A methionine flanked by two aspartates marks a loop on the target, an ABM domain-containing protein from Hyphomicrobiales. The binder is a 115-residue nanobody.

Target sequence: MQSKVIELVSFSLKPSADPGAFLSDNAAVEAFCRGQEGFVSRRLSRDDNGGWVDCVEWESMEAAQAAAKAIGKAEGVGPWLAAIDMDGLAMRHLTVQAAL

Starting nanobody: QVQLVESGGGLVQAGGSLRLSCAASGFDDDGYLMYWYRQAPGKEREWVAAINEKFNKTEYADSVKGRFTISRDNAKNTVYLQMNSLKPEDTAVYYCYVFDGGPYWGQGTQVTVSA

Predicted starting complex, target first:
């Protein structure tokens, strides 16, 4: 059985972006994720200082990497991606070592 | 491996024009979402323009709207930034950026606008 992977993406929105619109546009990303082979779960979170974390669990490293290469081409995700300030965006793929 | 090479920077007088190019290679597919950023001396890098060709959309920072135009030549996998009515505050190193399974930055090209 392959080790599960956590994809952890941290970012800020562009100064001109509306967080409410960003959350509304997120529905397209939910549809994208549900359609990806190996998708397990996702939590999109925000801190008090305008920082965002998108935490996604995948069945394998291959699934996580394939999704990361596919998202920019997915139908309907354009507005959601356009709100993100790509400077300072960080992505990590972490192999799960222990879970309850 | 994705590689991005910017060119077209230089010295120009205020009110002048320059056209920057970003030649991209190493994509599995054509890139759909490509960006220009810039960094002025002592400042943080800031977004300038983006092009999403799949959805036929361009976007610009407020500071450059109406003066800068981003475009793409799919046959050459090259993105352009046409910069008109240049101002001294446009002086910066200009970077091409793409996210394709991860972040990729070019080396930058210097644009200097004299008063």
């Amino acid at each position: 059985m392959q080790s599960k992977v956590i994809e952890l993406v941290s970012f800020s929105l562009k100064p001109s972006a509306d967080p409410g619109a960003f959350l509304s546009d997120n529905a397209a990303v939910e549809a994208f994720c549900r359609g990806q082979e190996g998708f397990v779960s996702r939590r999109l979170s925000r801190d008090d200082n305008g920082g965002w974390v998108d935490c996604v669990e995948w069945e394998s490293m291959e699934a996580a990497q394939a999704a990361a290469k596919a998202i920019g081409k997915a139908e309907g995700v354009g507005p959601w991606l356009a709100a993100i300030d790509m400077d300072g965006l960080a992505m990590r793929h972490l192999t799960v070592q222990a879970a309850l | 491996q994705v590689q991005l090479v910017e060119s077209g920077g230089g010295l120009v007088q205020a009110g002048g024009s320059l056209r920057l190019s970003c030649a991209a290679s190493g994509f599995d597919d054509d890139g759909y979402l490509m960006y220009w950023y810039r960094q002025a001396p002592g400042k943080e890098r800031e977004w300038v323009a983006a092009i999403n060709e799949k959805f036929n959309k361009t976007e610009y920072a407020d500071s450059v709207k109406g003066r800068f135009t981003i475009s793409r030549d799919n046959a050459k996998n090259t993105v352009y930034l046409q910069m008109n009515s240049l101002k001294p505050e446009d002086t910066a190193v200009y970077y091409c950026y793409v996210f394709d399974g991860g972040p990729y930055w070019g080396q930058g090209t210097q644009v200097t606008v004299s008063a």

Numbering runs sequentially along each chain, following no antibody scheme. Each design mutates the incumbent, the best nanobody so far, and is compared with it. All structures and effects come from computer modelling, not measurement.

## Design 1

Problem: How does N52I+K54G affect binding to the target?

Solution: Favourably: predicted binding improves, and both mutations are kept. In CDR2, Asn52 only grazes target Gly78, whereas Ile52 packs against Ala82. Gly54 gives up Lys54's packing and hydrogen bond to target Lys73, merely brushing Gly72. Added nonpolar contact or the separation of two lysines could explain the gain.

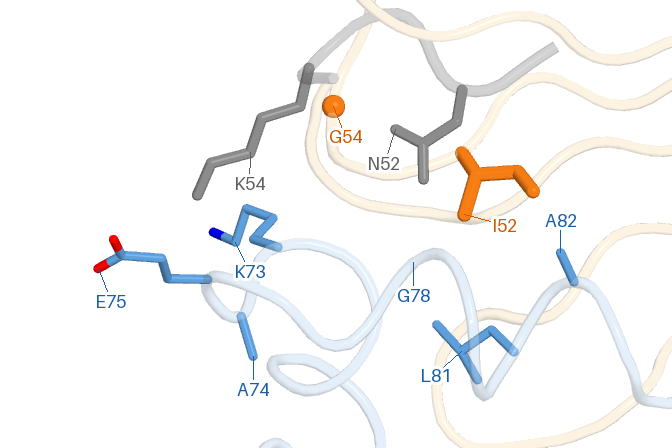
N52I+K54G near Lys73, Gly78 and Ala82, with old side chains gray, new ones orange and target residues blue. Each close-up shows one of several predicted models, with close polar atoms joined by dashes; the text counts only contacts that most of the models share.

## Design 2

Problem: Is binding enhanced by D100Y?

Solution: Yes, it is predicted to be, and Tyr100 stays. This CDR3 position trades a salt bridge with target Lys69 for packing against it. An aromatic ring plausibly suits the lysine's long hydrocarbon stem.

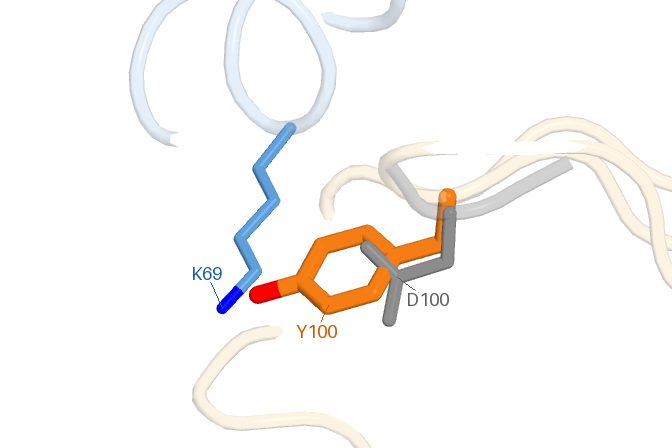
D100Y beside target Lys69.

## Design 3

Problem: Would G101D make a stronger or weaker candidate?

Solution: Weaker, the model suggests. Gly101 in CDR3 forms a backbone-to-backbone hydrogen bond with target Ala68; Asp101 instead rests against Lys69. Losing that bond apparently outweighs new CDR2 contacts with target Leu81 and Gly78.

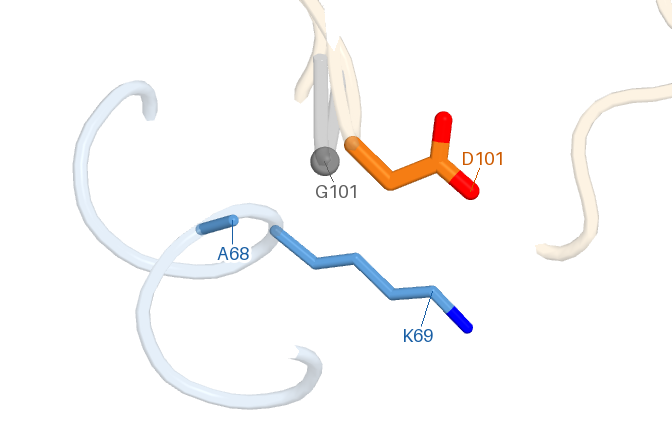
G101D with target Ala68 and Lys69.

## Design 4

Problem: What's the verdict on F99Y+Y100V?

Solution: Unfavourable: much weaker predicted binding. Phe99 in CDR3 lies against target Leu89 and Met91, but Tyr99 keeps only Met91. Val100 loses hold of Lys69, and Gly101's bond to Ala68 disappears. Either mutation could be loosening the loop.

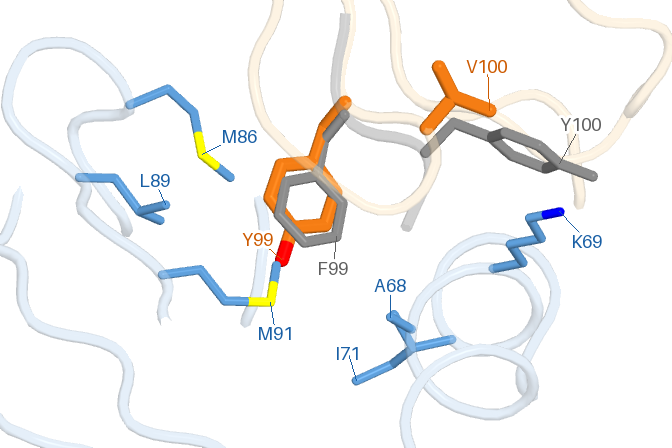
F99Y+Y100V with target Lys69, Leu89 and Met91.

## Design 5

Problem: Is G31I+F55D likely to make the binder stickier?

Solution: Yes, in the model, and both carry forward. In CDR2, Phe55 packs along target Gly76, Val77 and Gly78; Asp55 hydrogen-bonds to all three backbones. In CDR1, Ile31 loses glycine's faint contacts, while neighbouring Tyr32 gains packing on target Gly72 and Lys73. Either change might be responsible.

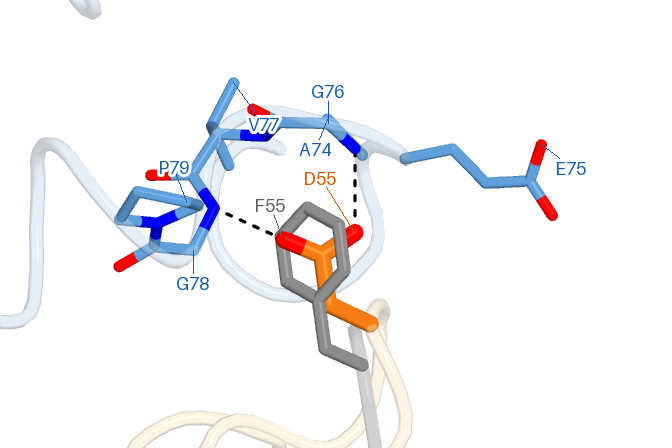
F55D beside target Gly76, Val77 and Gly78.

## Design 6

Problem: What effect does D55A have on binding?

Solution: Neutral: predicted binding is about the same, so Asp55 remains. Ala55 makes no lasting target contact, suggesting that the aspartate's hydrogen bonds add little overall, perhaps because water serves that backbone equally well.

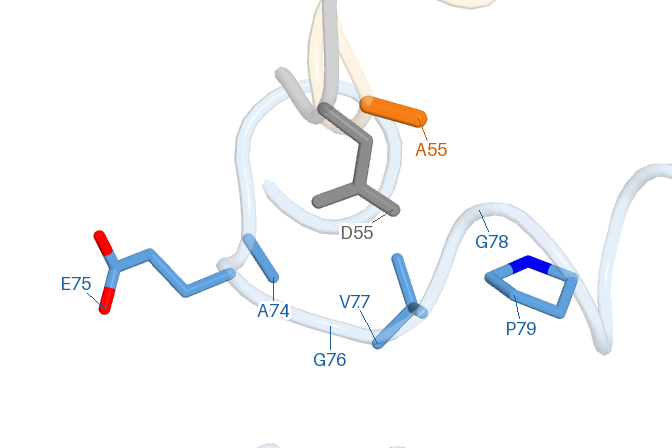
D55A beside target Gly76, Val77 and Gly78.

## Design 7

Problem: Does D55Q+Y100R enhance binding?

Solution: No, predicted binding is greatly diminished. Gln55 loses the target backbone, although binder Glu53 picks up bonds to Val77 and Gly78. Arg100 still packs against target Lys69 but brings positive charges together, making repulsion the likelier culprit.

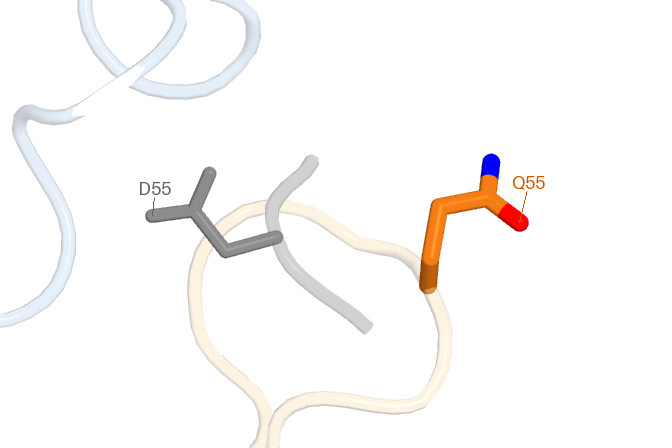
D55Q, with the old binder overlaid on the new pose and no target residue near enough to draw.

## Design 8

Problem: Is D55Q+G101S a stronger or weaker candidate?

Solution: Far weaker, by prediction. Gln55 bonds to the backbone of target Ala74 and Gly76. Ser101 exchanges the Ala68 hydrogen bond for contact with Lys69, and binder Asp29 loses its salt bridge to Lys73. The echo of G101D suggests glycine matters, though Gln55 may contribute.

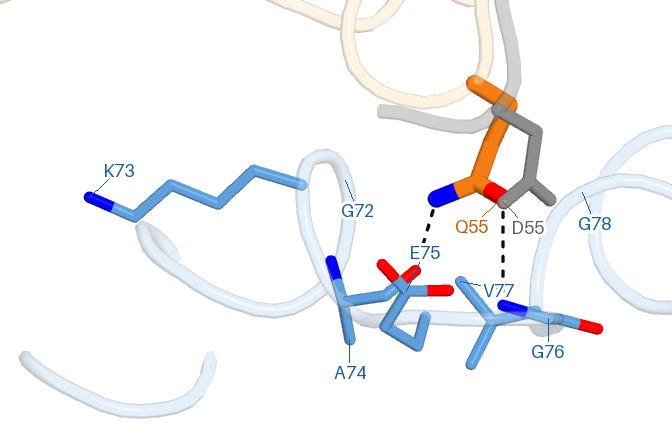
D55Q near target Ala74 and Gly76.

## Design 9

Problem: What's the binding verdict on Y35Q+F99K?

Solution: Unfavourable: far weaker predicted binding. The model cannot place this nanobody reliably, so its contacts are unknown. In the incumbent, Tyr35 in CDR1 covers target Met86 and Phe99 covers Leu89 and Met91, greasy partners that probably suit polar replacements poorly.

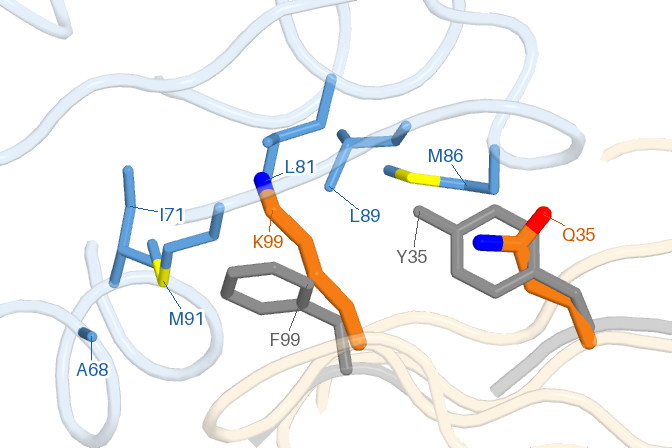
Y35Q+F99K overlaid on the earlier design's pose, near target Met86, Leu89 and Met91.

## Design 10

Problem: Should D29E+F99P make the binder stickier?

Solution: No, it is predicted to be much less sticky, and no dependable pose emerges. Glu29 retains the charge that pairs CDR1 with target Lys73. Pro99 removes an aromatic ring and constrains the backbone, so it seems the more disruptive change.

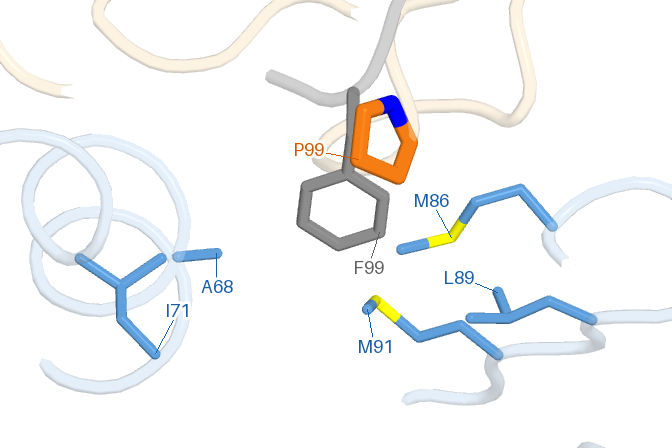
F99P with target Leu89 and Met91.

## Design 11

Problem: How does Y35F+Y97R affect binding?

Solution: Unfavourably: predicted binding suffers. Both tyrosines pack against target Met86. Phe35 still does, but Arg97, at the base of CDR3, turns to a salt bridge with Asp87. That bridge may not compensate for uncovering the methionine or losing Tyr35's hydroxyl.

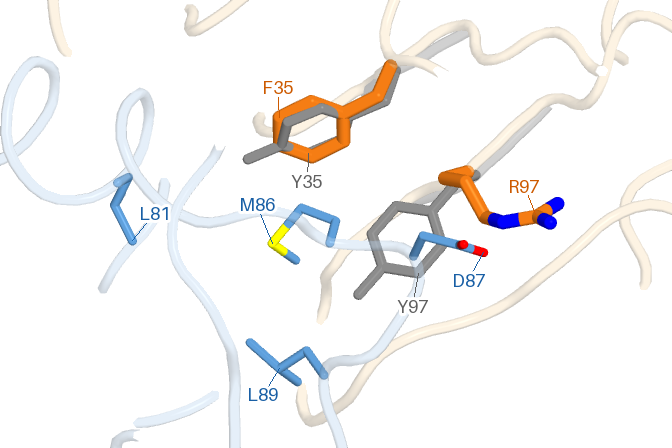
Y35F+Y97R near target Met86 and Asp87.

## Design 12

Problem: Is binding enhanced by D28E+D55K?

Solution: No, the prediction is essentially unaltered, and the incumbent stands. Glu28 in CDR1 preserves the salt bridge to target Lys69. Lys55 has no settled contact, again suggesting that Asp55's bonds are dispensable.

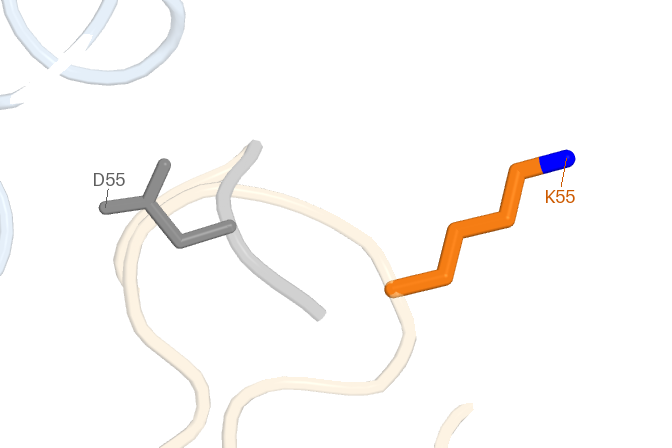
D55K, with the old binder overlaid on the new pose and no target residue within drawing range.

## Design 13

Problem: Would I52M+Y97E be stronger or weaker?

Solution: Neither; it models as equivalent and is not adopted. Met52 matches isoleucine's packing on target Gly78, Leu81 and Ala82. Glu97 still touches Met86, while binder Phe99 shifts from Leu89 to Met86. Position 97 apparently can do without a ring.

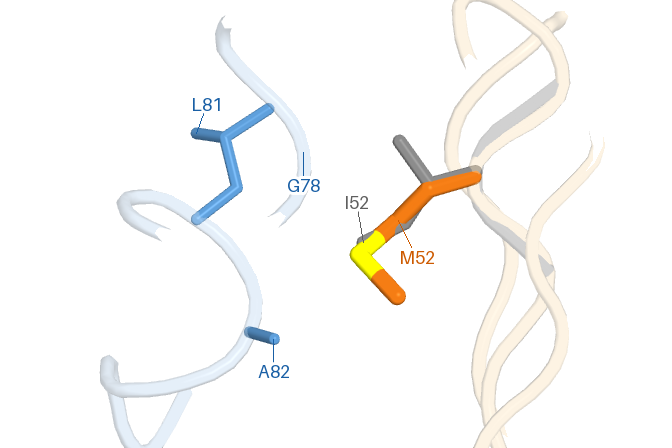
I52M with target Gly78, Leu81 and Ala82.

## Design 14

Problem: What's the verdict on Y35D+F99M?

Solution: Unfavourable: much weaker computed binding. Asp35 abandons target Met86 for a salt bridge with Lys14, and Met99 keeps Leu89 but misses Met91. The pose shifts, costing contacts with target Gly72 and Gly76. One charge pair seems a poor substitute for two rings.

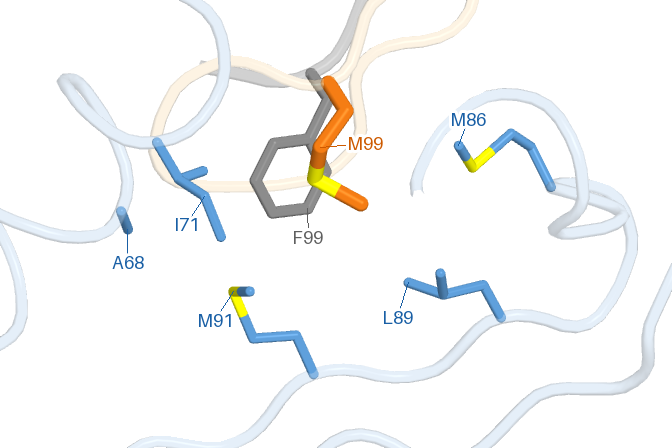
F99M near target Leu89 and Met91.

## Design 15

Problem: Is Y100R likely to increase stickiness?

Solution: No, the model makes it far less sticky. Arg100 takes tyrosine's place against target Lys69, while binder Asp29 loses its Lys73 salt bridge and Asp55 its Val77 bond. Arginine alone thus suffices for a large drop, supporting repulsion as the explanation for design 7.

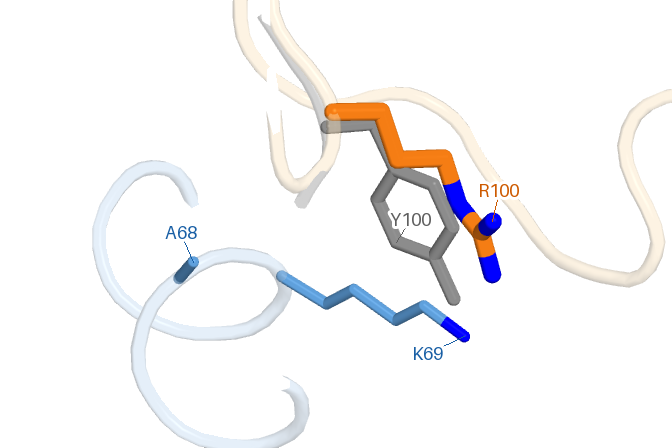
Y100R beside target Ala68 and Lys69.

## Design 16

Problem: What does L33D do to binding?

Solution: Predicted binding suffers. Leu33 in CDR1 nestles against target Gly72 and Leu81, which Asp33 scarcely reaches, and binder Asp55 loses bonds to Gly76 and Val77. A short, charged side chain probably fits this nonpolar spot badly.

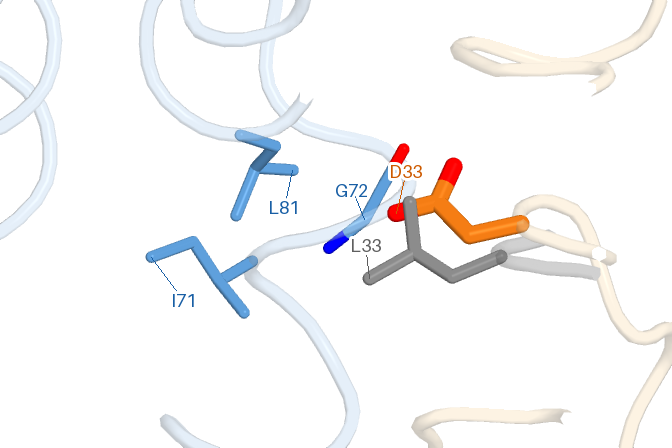
L33D near target Gly72 and Leu81.

## Design 17

Problem: Does K57W+F99Y enhance binding?

Solution: No, modelled binding is diminished. In CDR2, Lys57 skims target Pro79, whereas Trp57 packs against Pro79 and Ala82. Tyr99, however, holds Leu89 without Met91. As in design 4, tyrosine covers only half that pair, perhaps because of its hydroxyl, though tryptophan's share is unresolved.

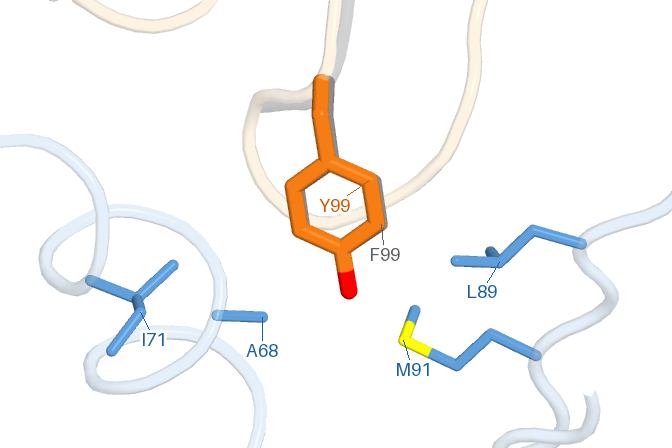
F99Y with target Leu89 and Met91.

## Design 18

Problem: Would G54N be a stronger or weaker candidate?

Solution: Neither; it is predicted to be equivalent, so Gly54 stays. Asn54 replaces glycine's backbone hydrogen bond to target Gly72 with glancing contacts on Gly72 and Lys73. Binder Asp55 loses some contacts while Phe99 gains target Ile71, which may balance out.

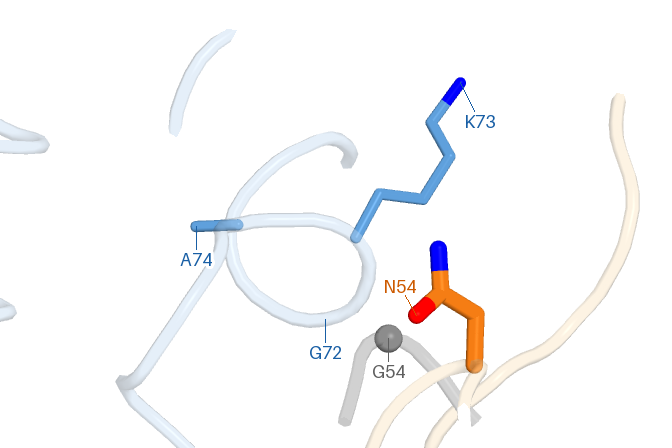
G54N beside target Gly72 and Lys73.

## Design 19

Problem: What's the binding verdict on K57L+T58I?

Solution: Favourable: stronger predicted binding, and both mutations are kept. Leu57 packs against target Gly78 and Pro79, where lysine makes only a slight touch. Its CDR2 neighbour at 58 has no stable contact as threonine or isoleucine. Leucine's nonpolar packing is the likelier cause, but is not tested alone.

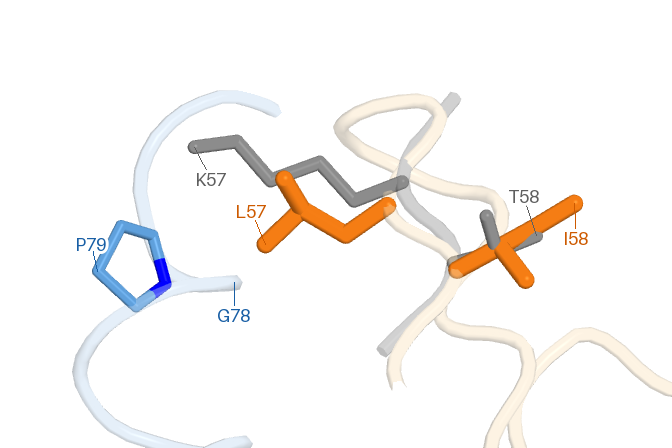
K57L+T58I near target Gly78 and Pro79.

## What the target wants

Design 19 is the overall best, with a confidently modelled interface and far better predicted binding than the start. It carries G31I+N52I+K54G+F55D+K57L+T58I+D100Y.

Final nanobody: QVQLVESGGGLVQAGGSLRLSCAASGFDDDIYLMYWYRQAPGKEREWVAAIIEGDNLIEYADSVKGRFTISRDNAKNTVYLQMNSLKPEDTAVYYCYVFYGGPYWGQGTQVTVSA

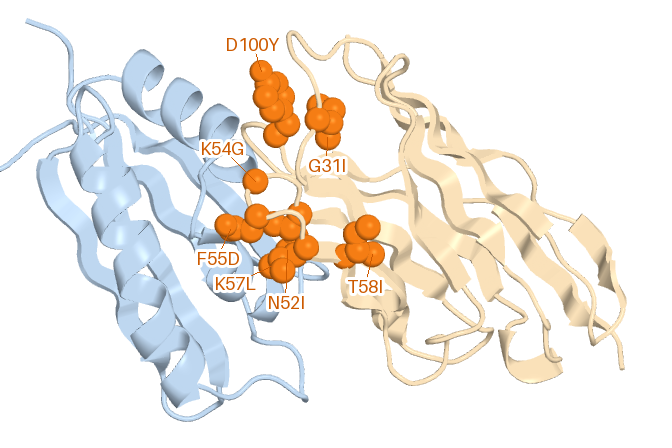
The final complex, target pale blue and binder pale orange, with side chains that differ from the start as orange spheres.

The predictions favour nonpolar cover for the target's hydrophobic surface: binder Phe99 on Leu89 and Met91, Tyr35 on Met86, Leu33 on Leu81, isoleucine or methionine at 52 on Ala82, and Leu57 on Pro79. Every design replacing Phe99 or Tyr35 fares worse, although neither is mutated alone. Framework Tyr37, Arg45 and Trp105 meet the target's Asp85–Asp87 loop and Trp47 meets Lys14, all untested by mutation.

Near target Lys69 and Lys73, the favoured arrangement is acidic residues at binder positions 28 and 29, Tyr100 against Lys69, and Gly101 bonding to Ala68. Positions 54 and 55 appear more forgiving. The predictions argue against arginine at 100, a side chain at 101, and charge in place of the nonpolar contacts at 33, 35 and 99.